Sequence edits in a minibinder against ureidoglycolate hydrolase

The target is ureidoglycolate hydrolase from Mediterraneibacter butyricigenes.

Target sequence: MEVFRKEFICQKFEAHNHTEETLFAMTGGILIPFAKPGKFTEDEIHIFYIPKGAGISCRPGVWHWAPYTLEESVMCMVIFKKNTSREDIYFTELAEPAGFEL

Starting binder sequence: MDFTEEQKELLAAAFNISKKLLEKMIEKIEKVEKNAEDPKDILLVLIKPKEKDGTTYVTAFIFDAKGEKISLKFEEKKN

Folding the sequences together gives this model.
Amino acid sequence: MEVFRKEFICQKFEAHNHTEETLFAMTGGILIPFAKPGKFTEDEIHIFYIPKGAGISCRPGVWHWAPYTLEESVMCMVIFKKNTSREDIYFTELAEPAGFEL
Amino acid sequence: MDFTEEQKELLAAAFNISKKLLEKMIEKIEKVEKNAEDPKDILLVLIKPKEKDGTTYVTAFIFDAKGEKISLKFEEKKN
Repeated sequence: MEVFRKEFICQKFEAHNHTEETLFAMTGGILIPFAKPGKFTEDEIHIFYIPKGAGISCRPGVWHWAPYTLEESVMCMVIFKKNTSREDIYFTELAEPAGFEL
Repeated sequence: MDFTEEQKELLAAAFNISKKLLEKMIEKIEKVEKNAEDPKDILLVLIKPKEKDGTTYVTAFIFDAKGEKISLKFEEKKN
């Protein structure tokens, strides 16, 4: 998956209740927003930096979104169970988009 | 951590470690998760390799709802 530089604003989150999702930063570092499982609370969003060569496993139920990057683009590997996007995906969102800084 | 054999091969190559070390890491991480009183206590696992002088050092950071819970350390010499 290629991740392009975009504005550091998040609003939408997804979760998977029966699968983990693992992301690996192949060509550069990535930033991923996370929130604990269950009822979504806006003040509990955390931004994690995953450096090049590192990976992160998002456990079942954890709210997350697509990665961001500080570079023009980075390659990222994503691993999850087959059909997760069709059968095991849940969405929530902030009332208003939220900006974040490094 | 429920990976296929092919996914384990991809992850091992990505982290620049043997598949055997990856499997040991998964086993240890799963023991920490199994020993947690609440299955939701463990939220994230961050795996960070670092290479130095022909040895790969790997730290697995296991995070709960309050931040970091435990780190596990592994190493493997390269030929």

All structures and changes in binding described here are computed predictions, not measurements.

The first mutant is F3H+D41E. Binder F3, in the N-terminal loop, packs against target E20, T22 and I79, while loop residue D41 has no steady contact. The predicted binding outlook is positive, and this mutant becomes the template. H3 hydrogen-bonds to E20, and binder Q7 gains a hydrogen bond to the target F80 backbone. E41 stays clear of the target. A polar ring plausibly suits the E20 carboxylate, although neither edit is tested alone.

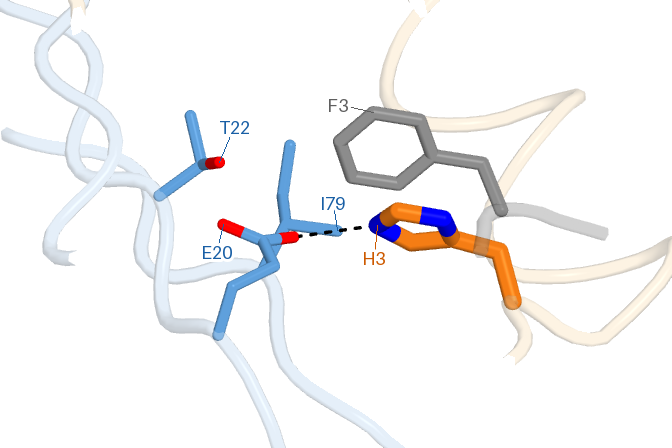
F3H beside target E20, T22 and I79, with the old side chain gray, the new one orange and target residues blue. In every panel, a dashed line is a polar contact in that particular model; the discussion ignores those that don't recur across predictions.

In Q7M+I47F, helix 1 residue Q7 starts against target I79, F80 and K81, and strand 1 residue I47 shares a backbone hydrogen bond with target G55. The computed verdict is strongly detrimental. The mutant has no reliable docked arrangement. Methionine lacks glutamine's polar amide and phenylalanine may crowd the paired strands, but either cause is conjecture.

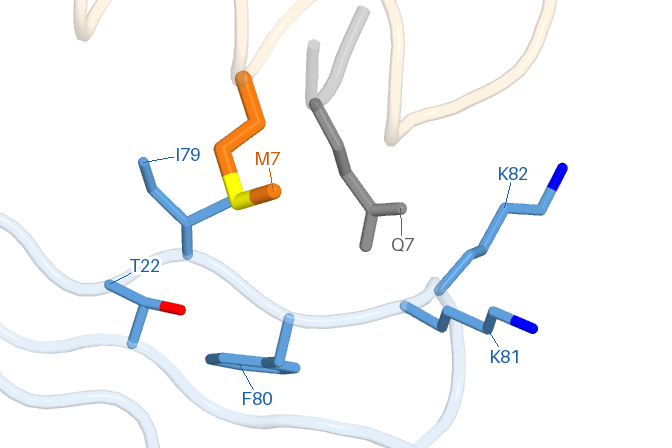
Q7M with target T22, I79, F80, K81 and K82.

F15L+E33L+F63Y alters three binder elements: F15 in helix 1 lies on target F24 and G55, E33 in helix 2 forms a salt bridge with target R59, and F63 in strand 2 meets target F48. Following these edits, the target is expected to be bound far more weakly than by the template. The binder cannot be placed with confidence. Losing an aromatic ring, losing a charge pair or adding a hydroxyl beside F48 could each contribute.

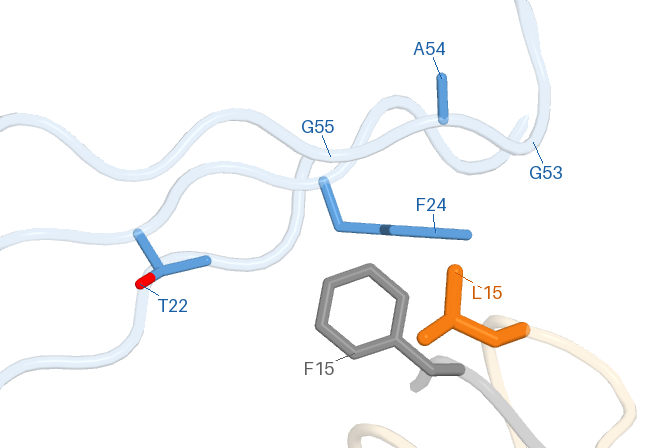
F15L with target T22, F24, G53, A54 and G55.

A14G+E33G+I47G removes three side chains. Binder A14, in helix 1, touches target F24 and M77, E33 pairs with target R59, and the I47 backbone bonds to target G55. The modelled outlook is strongly negative. No dependable complex emerges. Glycine makes the backbone more flexible, so it may loosen both helices and the binding strand.

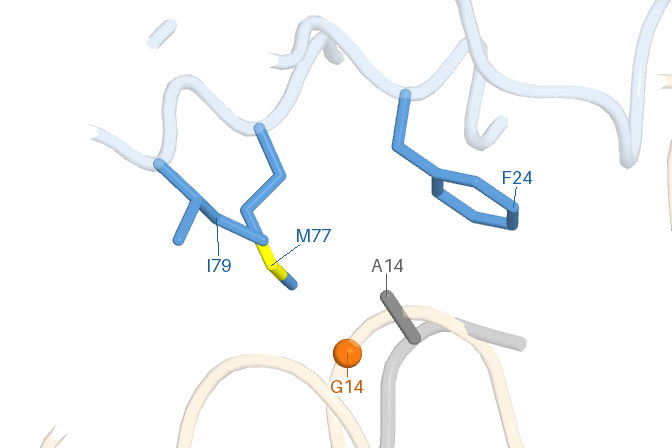
A14G, overlaid on the template's pose, with target F24, M77 and I79.

Q7I+E33V+I47T replaces the binder residues that meet target I79 to K81, R59 and G55, respectively. The predicted verdict is severely detrimental. The binder's position is again uncertain. Isoleucine and valine branch at the beta carbon, which helices tend to disfavor, and neither can make the polar interactions of the side chain it replaces.

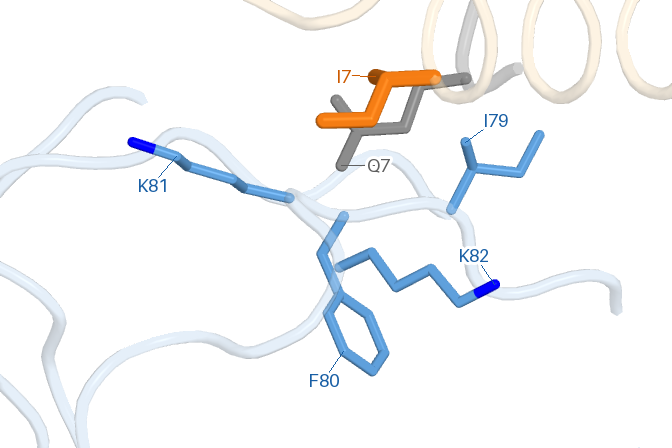
Q7I, overlaid on the template's pose, with target I79, F80, K81 and K82.

In K40E+D64V+S71I, binder loop residue K40 starts against target P37, while D64 in a loop and S71 in strand 3 have no steady target contact. The mutant is predicted to bind much less well than the template. E40 only grazes P37, V64 and I71 remain off the target, and binder L46 loses target I56. These small shifts do not account for so large a decline.

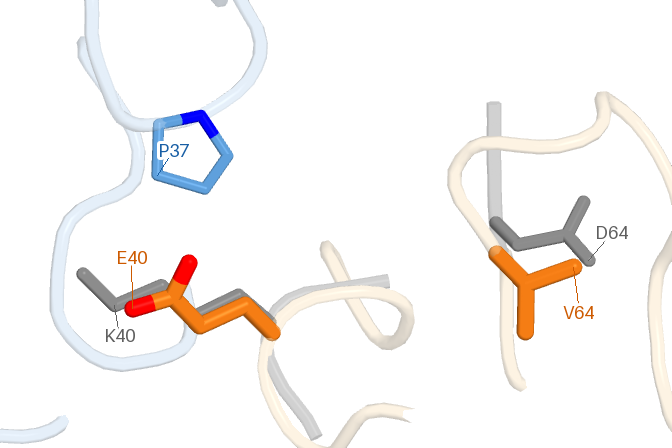
K40E and D64V with target P37.

The next mutant is H3Y+F15Y+K48E. Binder H3 hydrogen-bonds to target E20, F15 rests on target F24 and G55, and K48 in strand 1 just reaches target P51 and A54. The computed outlook is positive, and the mutant becomes the template, retaining E41. Y3 hydrogen-bonds to both E20 and T22 and packs against target I79. Y15 adds contact with A54, which E48 also meets, and the backbones of binder M1 and D2 now bond to E20. Tyrosine at position 3 appears to combine phenylalanine's packing with histidine's hydrogen bonding, though the gain cannot be assigned to one edit.

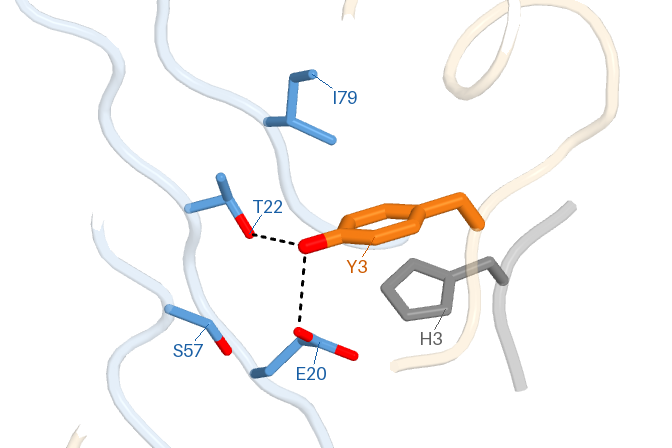
H3Y with target E20, T22, S57 and I79.

D2L+Y3E+I42Y changes three binder loop residues. D2 bonds to target E20 through its backbone and forms a salt bridge with target K81, Y3 spans target E20, T22 and I79, and I42 brushes target R59. The predicted verdict is detrimental. L2 has no steady contact, E3 touches K81 instead of the tyrosine's partners, and Y42 still only brushes R59. Leucine cannot pair with K81, and E20 may repel the new glutamate.

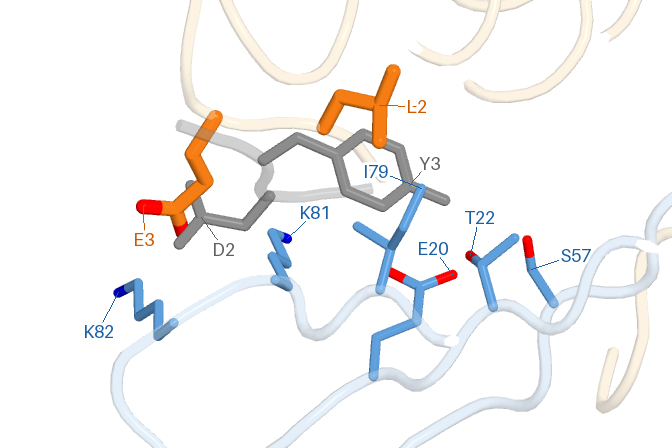
Y3E and D2L with target E20, T22, S57, I79, K81 and K82.

In D2E+L10F+Y15R, binder D2 starts paired with target K81 and E20, helix 1 residue L10 skims target M77, and Y15 covers target F24, A54 and G55. After these edits, the target is expected to be bound far less well. F10 packs against M77, but E2 scarcely reaches K81 and R15 keeps only F24. The salt bridge may depend on side-chain length as well as charge, and arginine probably suits this nonpolar patch less than an aromatic ring does.

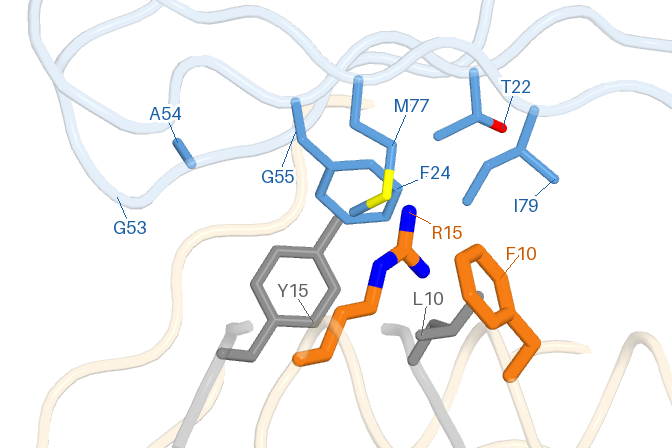
Y15R and L10F with target T22, F24, G53, A54, G55, M77 and I79.

Y3W+Q7L+L43E replaces binder Y3 at target E20, T22 and I79, Q7 at I79, and strand 1 residue L43, which lies against target K36, P37 and V62 and makes a backbone bond with R59. The predicted outlook is strongly negative. L7 and E43 keep their predecessors' contacts, but W3 has no steady partner, and binder D2 loses E20 and K81. Tryptophan may be too bulky for the tyrosine's place, and a charge beside P37 and V62 may add a cost.

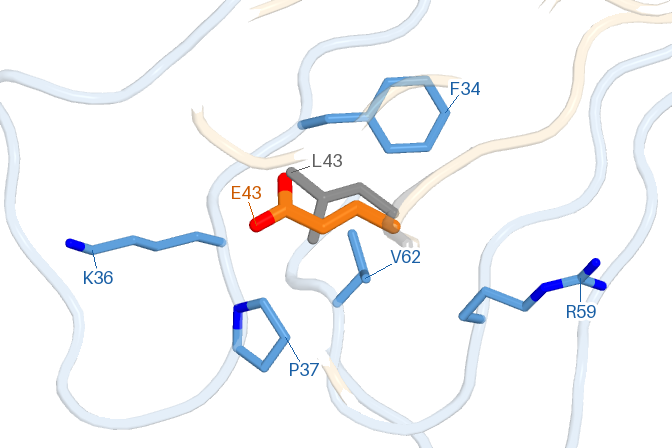
L43E with target F34, K36, P37, R59 and V62.

D2E+Y3L+A14Q edits the binder's D2 and Y3, which together hold target E20, T22, I79 and K81, and A14, which sits on target F24. The modelled verdict is highly detrimental. Q14 adds target M77, but E2 and L3 make only glancing contact with K81 and I79, respectively, and binder M1 loses its backbone bond to E20. Leucine has neither ring nor hydroxyl, and the added helix contact apparently does not offset the loosened loop.

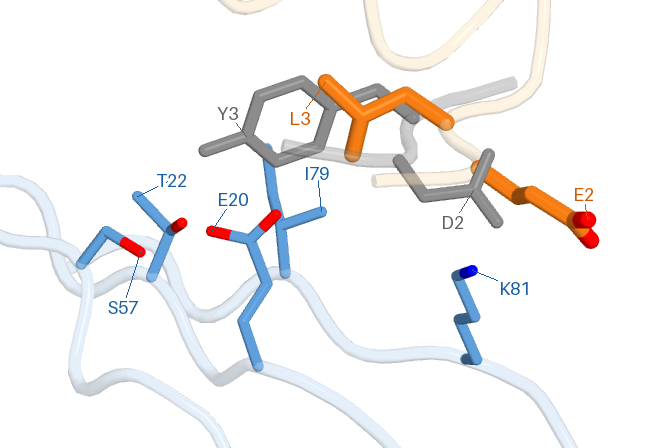
Y3L and D2E with target E20, T22, S57, I79 and K81.

In L10H+L11M+I47M, binder L10 starts at the edge of target M77, its helix neighbor L11 lies on target I79, and I47 is backbone-bonded to target G55. Binding is predicted to be weaker than with the template. H10 packs on M77, M11 adds target F24, M47 keeps the backbone bond, and binder E30 gains a salt bridge with target K81. However, binder M1 and D2 lose their bonds to target E20, suggesting that the new packing comes at the N-terminal loop's expense.

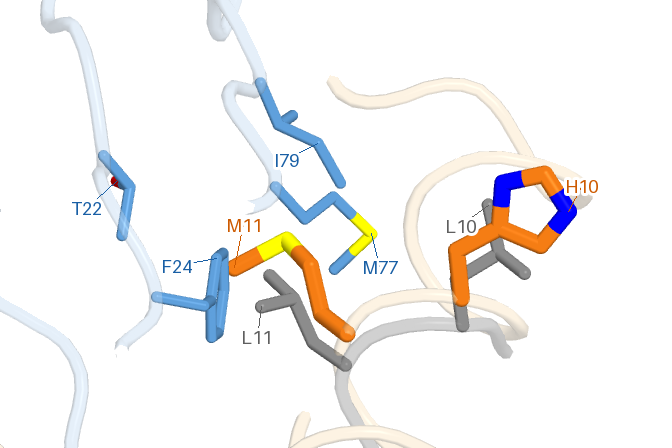
L11M and L10H with target T22, F24, M77 and I79.

M1H+Y15T replaces binder M1, which packs against target E20 and bonds to it through the backbone, and Y15, which lies across target F24, A54 and G55. The computed outlook is very unfavorable. No trustworthy binding mode is found. Threonine retains a hydroxyl but is probably too short to cover the patch, although H1 may share responsibility.

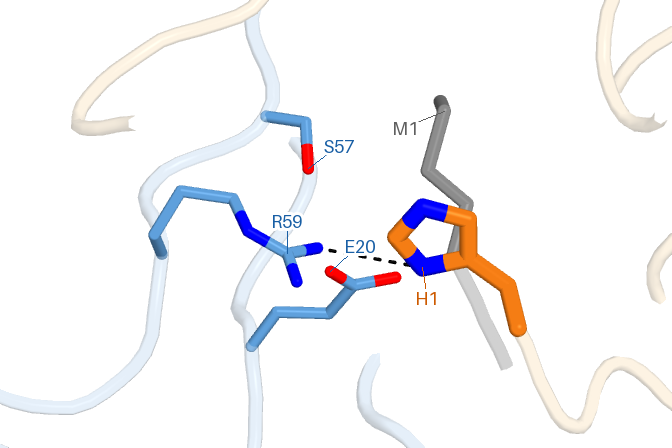
M1H with target E20, S57 and R59.

In Y3F+L11D, binder Y3 starts hydrogen-bonded to target E20 and T22, and both Y3 and L11 touch target I79. The predicted verdict is strongly detrimental. The complex has no well-defined geometry. F3 lacks the hydroxyl, but the starting design docks with that residue, so the aspartate placed against nonpolar I79 is the likelier main cause.

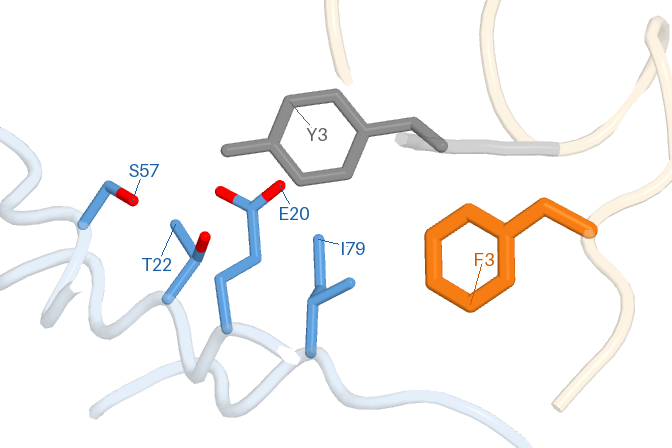
Y3F, overlaid on the template's pose, with target E20, T22, S57 and I79.

Y3K+I47V changes the binder's ring at target E20, T22 and I79 and the strand residue bonded to target G55. Following these edits, the target is expected to be bound much more weakly. V47 keeps its backbone bond, and K3 forms a salt bridge with E20 but loses T22 and I79. Binder M1 and D2 also lose their bonds to E20. A complementary charge seems a poor substitute for the ring, though V47 may contribute.

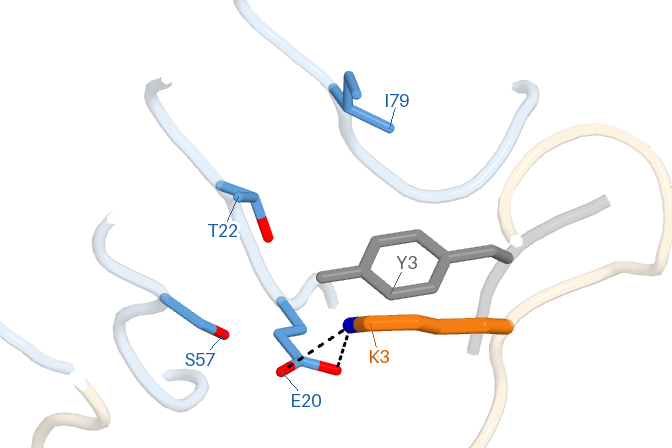
Y3K with target E20, T22, S57 and I79.

In A14V+L46S, binder A14 starts on target F24, and L46 in strand 1 fits among target F48, I50 and I56. The modelled outlook is strongly negative. V14 adds target M77, while S46 retains F48 and I56 but loses I50. Binder Y3 also loses its bond to target E20. A small polar serine probably leaves this hydrophobic site underfilled, and valine may shift the helix.

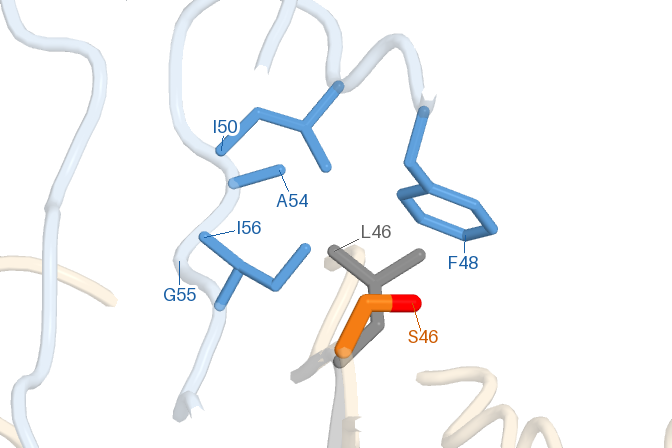
L46S with target F48, I50, A54, G55 and I56.

L11F+E33D+V45A replaces binder L11 at target I79, E33 at target R59, and V45, whose strand backbone bonds to target S57. The predicted verdict is detrimental. F11 adds target T22, D33 preserves the salt bridge and A45 keeps the backbone bond, but binder M1 and D2 lose their bonds to target E20. As with M11, a larger side chain here may displace the N-terminal loop, and alanine may also weaken the strand.

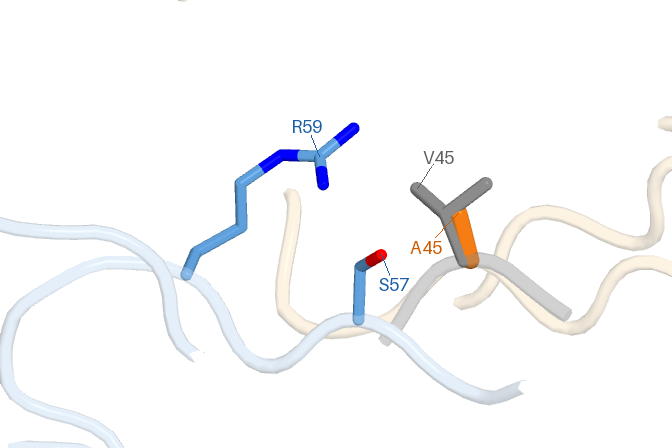
V45A with target S57 and R59.

The best design is the template established by H3Y+F15Y+K48E, which differs from the start by F3Y+F15Y+D41E+K48E. It is predicted to bind far better than the starting design, with a confidently modelled interface.

Final binder sequence: MDYTEEQKELLAAAYNISKKLLEKMIEKIEKVEKNAEDPKEILLVLIEPKEKDGTTYVTAFIFDAKGEKISLKFEEKKN

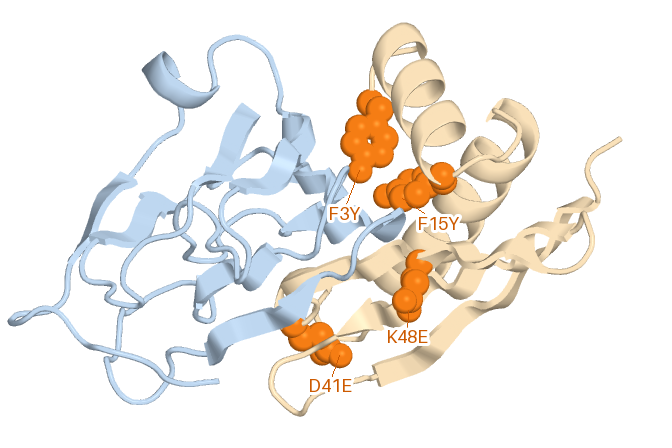
The final complex, with the target pale blue, the binder pale orange and side chains that differ from the start as orange spheres.

The predictions favor a binder strand whose backbone, at L43, V45 and I47, pairs with target R59, S57 and G55. Hydrophobic side chains accompany that pairing: binder L43 at target P37 and V62, L44 at target F34, F48, I56 and C58, L46 at target F48, I50 and I56, and F63 at target F48. An acidic residue at binder position 33 complements target R59.

In the N-terminal loop, the predictions favor binder D2 opposite target K81, the M1 and D2 backbones bonded to target E20, and tyrosine at position 3 to hydrogen-bond with target E20 and T22 while packing on I79. In helix 1, they favor binder Q7 and L11 against I79, a small A14 on target F24, and an aromatic residue at 15, tyrosine in the best design, across target F24, A54 and G55.

They disfavor charged, aliphatic or oversized residues at binder position 3, loss of the ring at 15, a charge at 11, a small polar residue at 46, glycine in the helices or binding strand, and extra helix bulk that costs the loop its hold on target E20. Because every mutant combines edits, each of these preferences is an inference.